The target is AIR synthase-related protein.

Target sequence: MNVLRSPSAMSMPGKKIILSGYLGNHSIHLLSMREGLGFERNVPSDCAPLNHMIDSVLKNVPAGKVASMRDVTRGGLSAVLHEHARAACCAIRIEQQALPIQPEAAMAADMLGVNVINLANEGCLCLFVEPDAADKVLALLREDINGRQAAIIGEVEAATLPEVWMVESDGTRTSVEELYGAELPRLC

Starting binder sequence: SKYEKYYDDLKEKHPDRSDSQISLLALLIVFYEEALGDEEKAKKYKKKLKKASKRFGVDFPPLN

A model of the two together, with the target as the first chain:
């Protein structure tokens, strides 16, 4: 699901980046199934329906306030951010501590030797919104049971080249790599 | 192992987060049973998972 506007509208500095929910839950589900644990209800499906959240935002937020809205799927959050940065010719800064990551997703990523932002997700939206609409969008997402953990994770910065940066908890600014064609590593 | 710390830290800091506790226990079982082949550690965490599922009212298939 992709809702995009013109590149100039997408590139305005100060736009906020919102995730609708937790990162990495799809990979936890797949890991549990791949290892054959036979859980009935202890690993919830990460295939959350997005329609209600999408419809709520489109119905209740004025046209022009949402620059883009994308589902966070196979390339994970990293792929979505790089695609936006390229399309808009902008820099994107995300805050590591603002990312909605459950301890189980952090553990699964650690076990697999990958960064959580590269894990596949189903049922997670990434939205780029005008700063004056960000609180309203956040509230609308949080009204949905699948959006309770929605969070602002960063913002768009002016740039002459597309780039994506992570600001770590210690203030360190690290370039976010885009992992094309990467597969989840196997547990040894 | 270092992965036990995820579970131990969650229990200490957020004892009311039932979903995360159950998920971390399931991952520990996967780790010990499938990655290390450590049946004693896997059994330990299966027992903890059974207790947690009863406490939180979540059903699981048999883990024996």
């Amino acid at each position: 699901m992709n809702v995009l506007r013109s590149p100039s509208a997408m590139s305005m500095p100060g736009k906020k980046i919102i995730l609708s929910g937790y990162l990495g839950n799809h990979s936890i589900h797949l890991l549990s199934m791949r290892e054959g644990l036979g859980f009935e209800r202890n690993v919830p499906s990460d295939c959350a329906p997005l329609n209600h959240m999408i419809d709520s935002v489109l119905k209740n937020v004025p046209a022009g306030k949402v620059a883009s809205m994308r589902d966070v799927t196979r390339g994970g959050l990293s792929a979505v951010l790089h695609e936006h940065a390229r399309a808009a010719c902008c820099a994107i800064r995300i805050e590591q501590q603002a990312l909605p990551i459950q301890p189980e997703a952090a553990m699964a990523a650690d076990m697999l030797g990958v960064n959580v932002i590269n894990l596949a997700n189903e049922g997670c939206l990434c939205l780029f919104v005008e700063p004056d609409a960000a609180d309203k969008v956040l509230a609308l997402l949080r009204e949905d049971i699948n959006g309770r953990q929605a969070a602002i994770i960063g913002e768009v910065e002016a740039a002459t080249l597309p780039e994506v940066w992570m600001v770590e908890s210690d203030g360190t600014r690290t370039s976010v790599e885009e992992l094309y064609g990467a597969e989840l590593p196997r547990l040894c | 192992s270092k992965y036990e710390k995820y579970y131990d830290d969650l229990k200490e800091k957020h004892p009311d987060r039932s979903d995360s506790q159950i998920s971390l226990l399931a991952l520990l079982i996967v780790f010990y049973e499938e990655a290390l082949g450590d049946e004693e550690k896997a059994k330990k965490y299966k027992k903890k998972l059974k207790k947690a599922s009863k406490r939180f009212g979540v059903d699981f298939p048999p883990l024996n």

All structures here are computed, and every statement about binding rests on a prediction of the interface rather than on a measurement.

Step 1 introduces Y3W/A35R into the starting binder, and the pair is disfavored by the calculation. Y3, in the binder's first helix, lies against target M107, D110 and M111; the bulkier tryptophan keeps D110 and M111 but loses M107. Position 35, in the second helix, has no steady contact as alanine and only grazes target L112 as arginine. Elsewhere, binder D19 and S23 gain hydrogen bonds to target N42, while binder A26, L27 and V30 lose contact with target F39, E104 and E35, respectively. The lost packing may outweigh the new polar contacts. The starting sequence remains the working design.

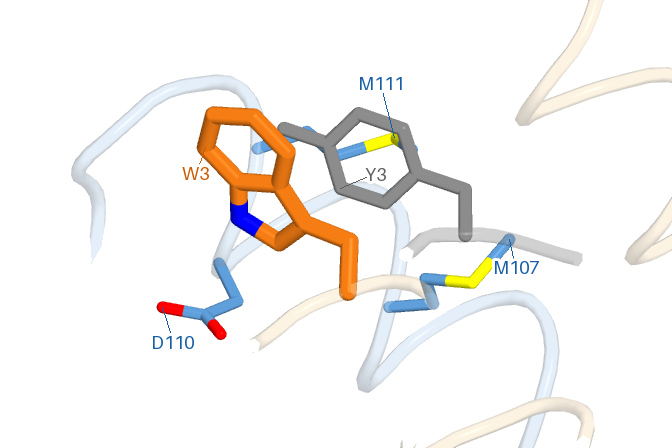
The Y3W site beside target M107, D110 and M111, with the old side chain in gray, the new one in orange and target residues in blue. The close-ups each come from a single predicted structure, whose polar contacts are dashed; a bond that most other predictions lack is treated as absent in the text.

Step 2, L27R/E33D, is expected to give a much weaker binder. L27 sits in the middle of the binder's second helix and contacts target L31, E104, M107, A108 and M111, a mostly nonpolar group, whereas binder E33 has no steady partner. The variant cannot be placed on the target with confidence, so its contacts are unknown. A long, charged arginine in the leucine's place is the likelier cause, although E33D is not tested alone.

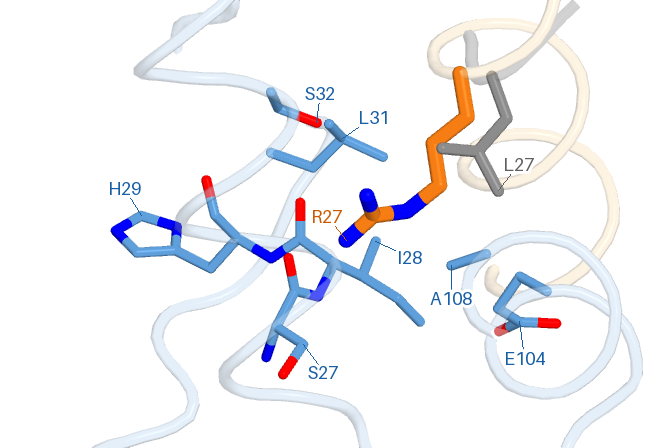
L27R laid onto the earlier design's pose, among target residues including L31, E104 and A108.

In step 3, Y3F/L27D is strongly disfavored by the calculation, and again no reliable binding mode emerges. Phenylalanine keeps the ring of binder Y3 and drops only its hydroxyl. Aspartate is the more drastic change, since in the original pose it would put a negative charge next to the target's methionines and its acidic E104. Neither mutation is retained.

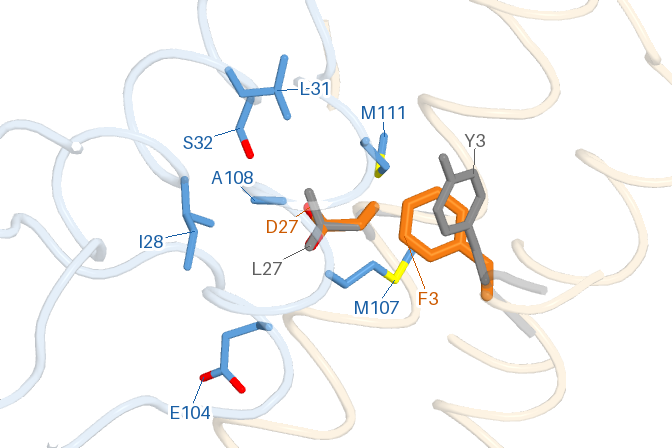
L27D and Y3F laid onto the earlier design's pose, with target residues including E104, M107 and M111.

Step 4 tests Y3M/L27P, for which the expectation is a far weaker binder. The model settles on no trustworthy arrangement of the two chains. Methionine removes the aromatic ring from the binder's first helix. Proline, which lacks a backbone NH, may distort the second helix as well as giving up the leucine's reach toward target M107, A108 and M111.

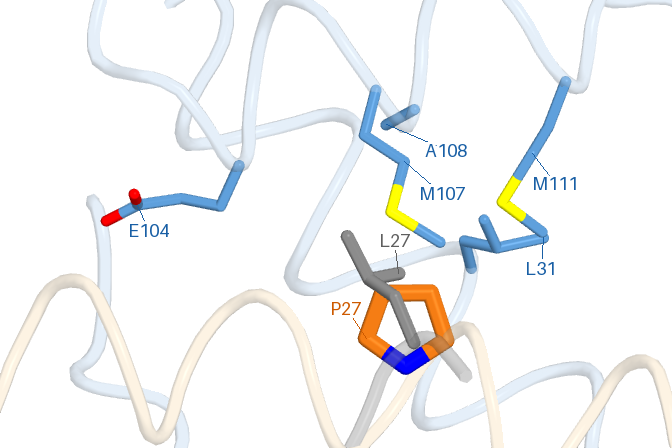
L27P laid onto the earlier design's pose, near target L31, E104, M107, A108 and M111.

Step 5 makes V30I/A35M, which the calculation favors. Binder V30 rests against target E35 and L37, and the slightly larger isoleucine keeps both while extending to M111. Methionine at binder position 35 also reaches target M111, where alanine made no steady contact. The hydrogen bond to target D110 passes from binder Y6 to Y3. Fuller nonpolar coverage of M111 is a plausible source of the gain, though it cannot be assigned to either mutation alone. Both enter the working design.

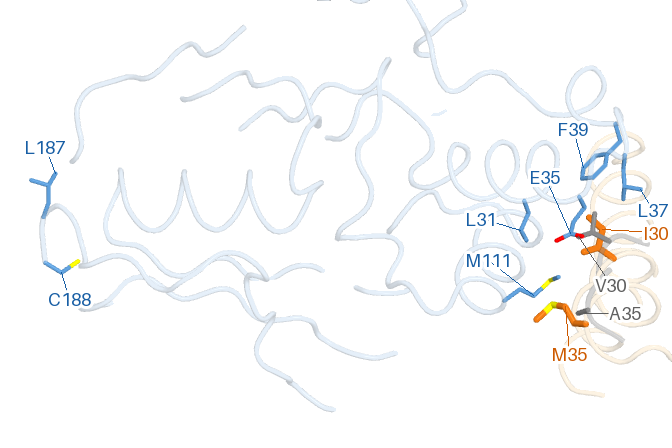
V30I and A35M, with target residues including E35, L37 and M111.

With L28V/E34L, step 6 is expected to be a much weaker binder than the working design. In the binder's second helix, L28 touches target M107, and valine there touches both M107 and M111. Binder E34 lies close to the like-charged target E35, while its leucine replacement meets target L37 and L187. These contacts look reasonable and do not explain the result. The binder does adopt a different pose, so they belong to an altered interface. The pair is dropped.

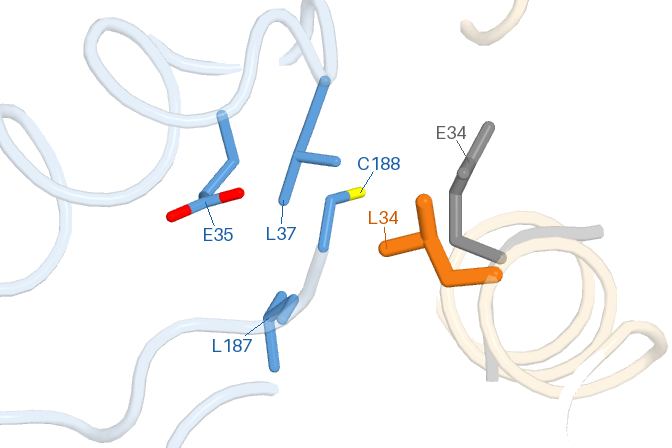
E34L near target E35, L37, L187 and C188.

Step 7 combines R17K/L27R and is heavily disfavored by the calculation. R17, in a binder loop, only brushes target Q102 and P103, and lysine preserves its charge. Binder L27 is at this point nested against target E104, M107, A108 and M111. As in step 2, the variant has no dependable pose. The same result with two different companion mutations points to the arginine at position 27, despite the acidic E104 nearby.

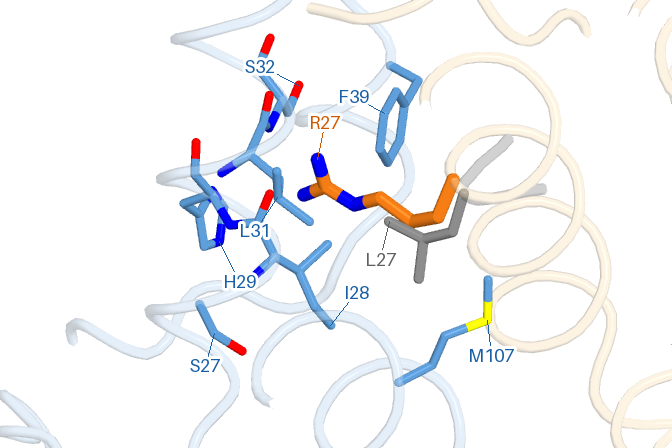
L27R laid onto the earlier design's pose, among target residues including L31, F39 and M107.

Step 8 brings in L10F/E34K, and the result is expected to be a stronger binder. L10, in the binder's first helix, hardly reaches target P103, whereas phenylalanine sits against it, a common pairing of aromatic and proline rings. Lysine at binder position 34 removes the like-charge approach to target E35, but forms no salt bridge and only skims target G36 and L37. The pose shifts: binder F31 now meets target M111 and binder S23 meets N42, while binder Y6, A26 and L28 leave target A106, F39 and M107, respectively. The ring contact, relief of repulsion or both could account for the gain. The two mutations join V30I/A35M in the working design.

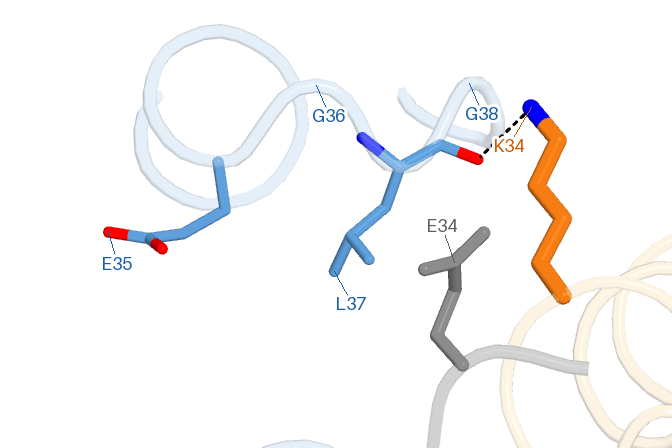
E34K beside the target segment E35, G36, L37 and G38.

The calculation strongly disfavors step 9, S20N/F31I. Both sites lie in the binder's second helix. Asparagine keeps the hydrogen bond that S20 makes to target E104 and adds contact with P103, and isoleucine touches target M107 as well as the M111 that F31 contacts. Binder S23 also gains a hydrogen bond to E104. The losses occur elsewhere: binder Y3 gives up target M107 and its hydrogen bond to the M111 backbone, and binder L27 loses target A108. The mutations may therefore unseat more important side chains, and they are not kept.

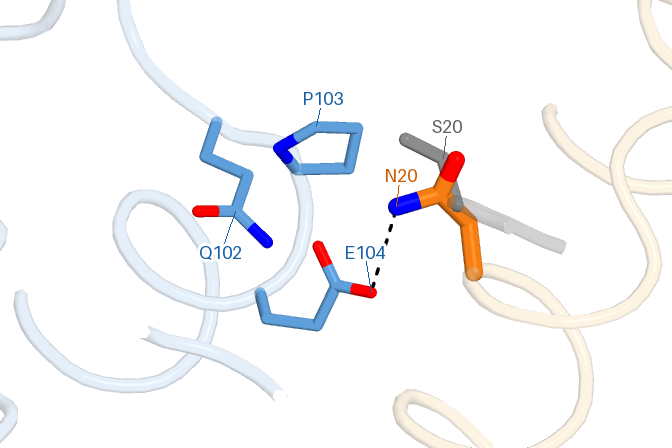
S20N beside target Q102, P103 and E104.

Step 10, Y3F/M35L, yields what is expected to be a far weaker binder. In the working design, binder Y3 lies on target M107, D110 and M111 and hydrogen-bonds to both D110 and the M111 backbone. Phenylalanine, having no hydroxyl, loses these bonds, and it also leaves M107. Leucine at binder position 35 loses the methionine's contact with target M111 and only grazes L112 and L187. New hydrogen bonds from binder S23 to target N42 and E104 apparently do not compensate. Both mutations loosen the hold on M111, and either may be responsible.

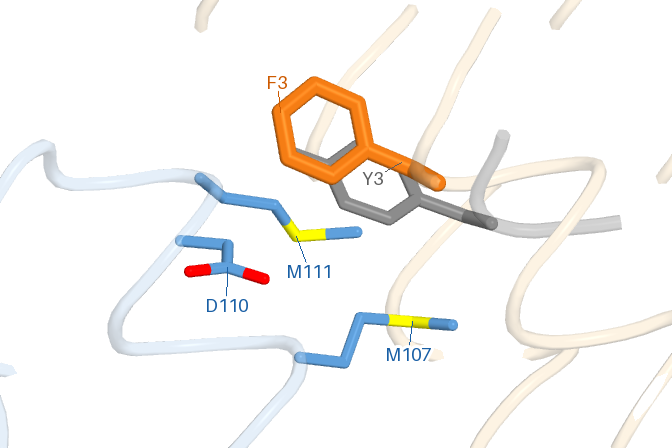
Y3F against target M107, D110 and M111.

In step 11, L24F/L27D is disfavored by a wide margin in the calculation. These leucines occupy successive turns of the binder's second helix, with L24 against target P103, E104 and M107, and L27 now against F39, E104, M107 and A108. No credible pose is found for the variant. Phenylalanine could crowd the first site, but the result echoes step 3, suggesting that aspartate at position 27 may be sufficient to explain it.

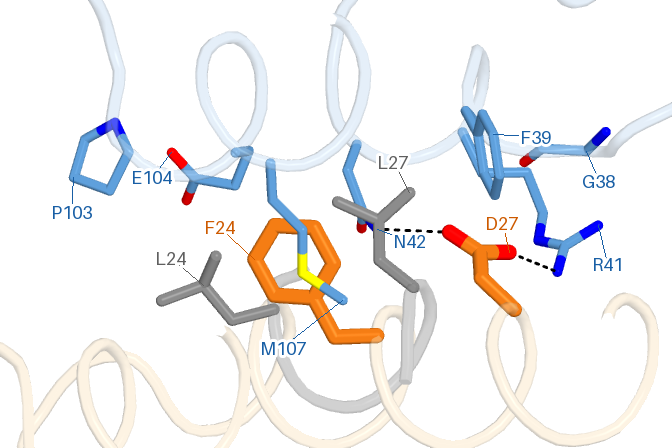
L27D and L24F, with target residues including F39, P103, E104 and M107.

For step 12, F10Y/S23E, a much weaker binder is expected. Tyrosine at binder position 10 keeps the contact with target P103. Binder S23 fits against target N42 and E104; glutamate loses N42, stays beside E104 and forms a salt bridge with target R41. The pose shifts, bringing binder A26, I30 and P61 onto target F39, L37 and G38, respectively. A larger, negative side chain next to E104 may cost more than the salt bridge returns, although an effect of the tyrosine hydroxyl cannot be excluded. The working design is unchanged.

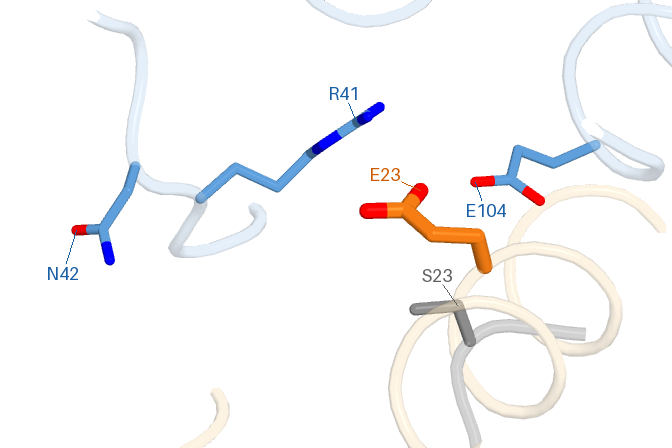
S23E among target R41, N42 and E104.

Step 13 applies K2R/L27A, a combination the calculation sharply disfavors. Arginine preserves the salt bridge from binder position 2, in the first helix, to target D110. Alanine at binder position 27 retains target F39 but no longer reaches E104, M107 or A108. Binder I30 and K34 pick up contact with target L37, evidently to little benefit. The binder still docks with a small nonpolar residue here, but the alanine probably leaves the center of the interface underfilled.

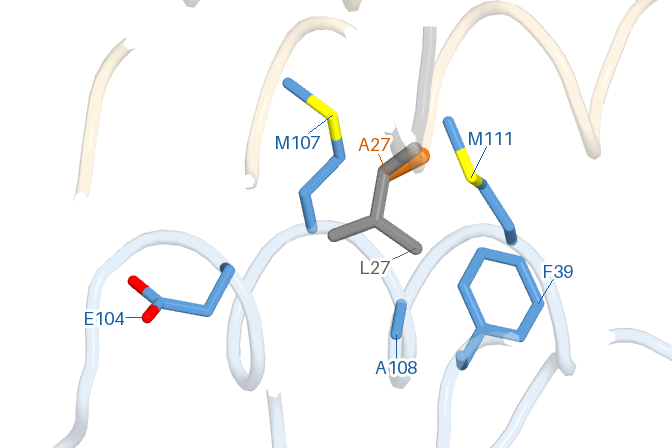
L27A with target F39, E104, M107, A108 and M111.

Step 14 pairs Y6N/L27A and is expected to be a far weaker binder. Y6, in the binder's first helix, spans target P103 and M107, whereas asparagine keeps only M107. The alanine now touches target F39, M107 and M111, but again misses E104 and A108. Binder Y3 also loses its hydrogen bond to the target M111 backbone. Together with step 13, this suggests that position 27 needs the leucine's bulk, with loss of the Y6 ring possibly adding to the cost.

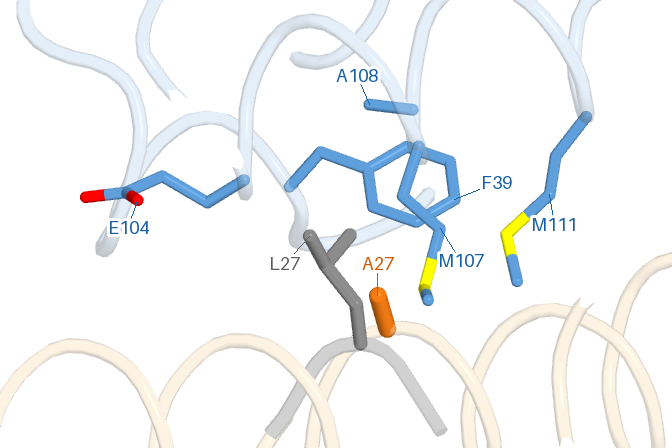
L27A beside target F39, E104, M107, A108 and M111.

Step 15, F31Y/F60Y, is neither favored nor disfavored by the calculation. Tyrosine at binder position 31 contacts target M111 just as phenylalanine does. F60, in the binder's C-terminal loop, makes only glancing contact with target R41 and N42, while tyrosine lies against R41 and hydrogen-bonds to N42. The added bond brings no clear net gain, perhaps because such an edge site competes with water. The mutations are not adopted.

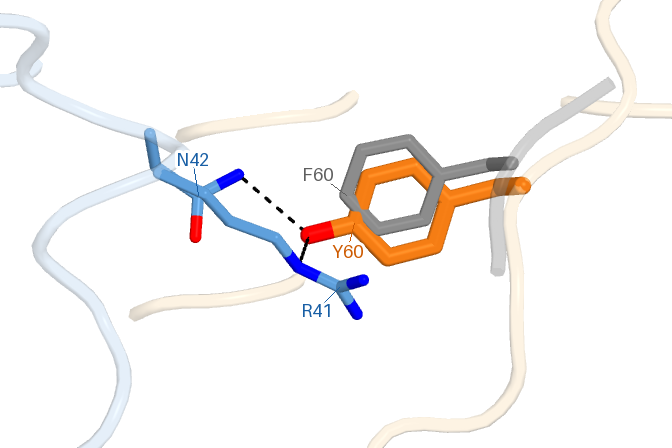
F60Y beside target R41 and N42.

The best design overall is the working design from step 8, which carries L10F/V30I/E34K/A35M. Its interface is modeled with confidence, and it is expected to be a much stronger binder than the starting sequence.

Final binder sequence: SKYEKYYDDFKEKHPDRSDSQISLLALLIIFYEKMLGDEEKAKKYKKKLKKASKRFGVDFPPLN

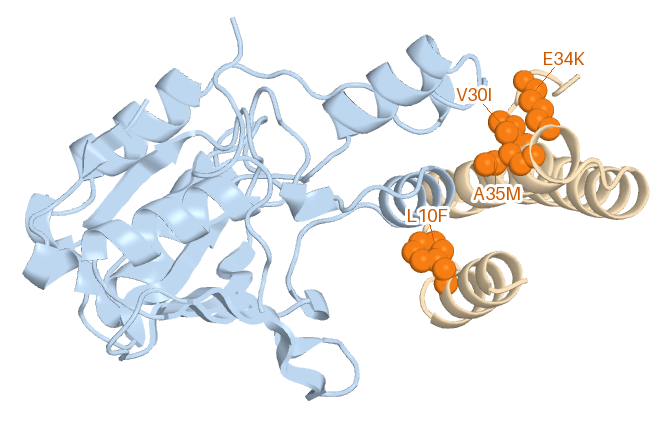
The final complex, with the target in pale blue, the binder in pale orange and side chains that differ from the start as orange spheres.

For this target, the predictions favor nonpolar coverage of the helical surface from P103 to M111, together with F39 in the neighboring loop. Binder L27 is central, and every variant that replaces it with a charged residue, proline or alanine is strongly disfavored. Beside it, binder L24 covers target P103, E104 and M107, and binder I30 meets target G38 and F39. An aromatic ring at binder position 31 and methionine at 35 cover target M111. In the binder's first helix, the favored arrangement has the Y6 and F10 rings on target P103, a positive residue at position 2 facing target D110, and tyrosine at position 3 for both packing and hydrogen bonds around D110 and M111. Near target E104, the predictions prefer the small serines at binder positions 20 and 23, and they suggest avoiding acidic residues at 23 and, near target E35, at 34. Because all mutations are tested in pairs, these individual preferences remain inferences. Overall, the predictions favor preserving the central packing and the Y3 hydrogen bonds over adding polar contacts at the rim.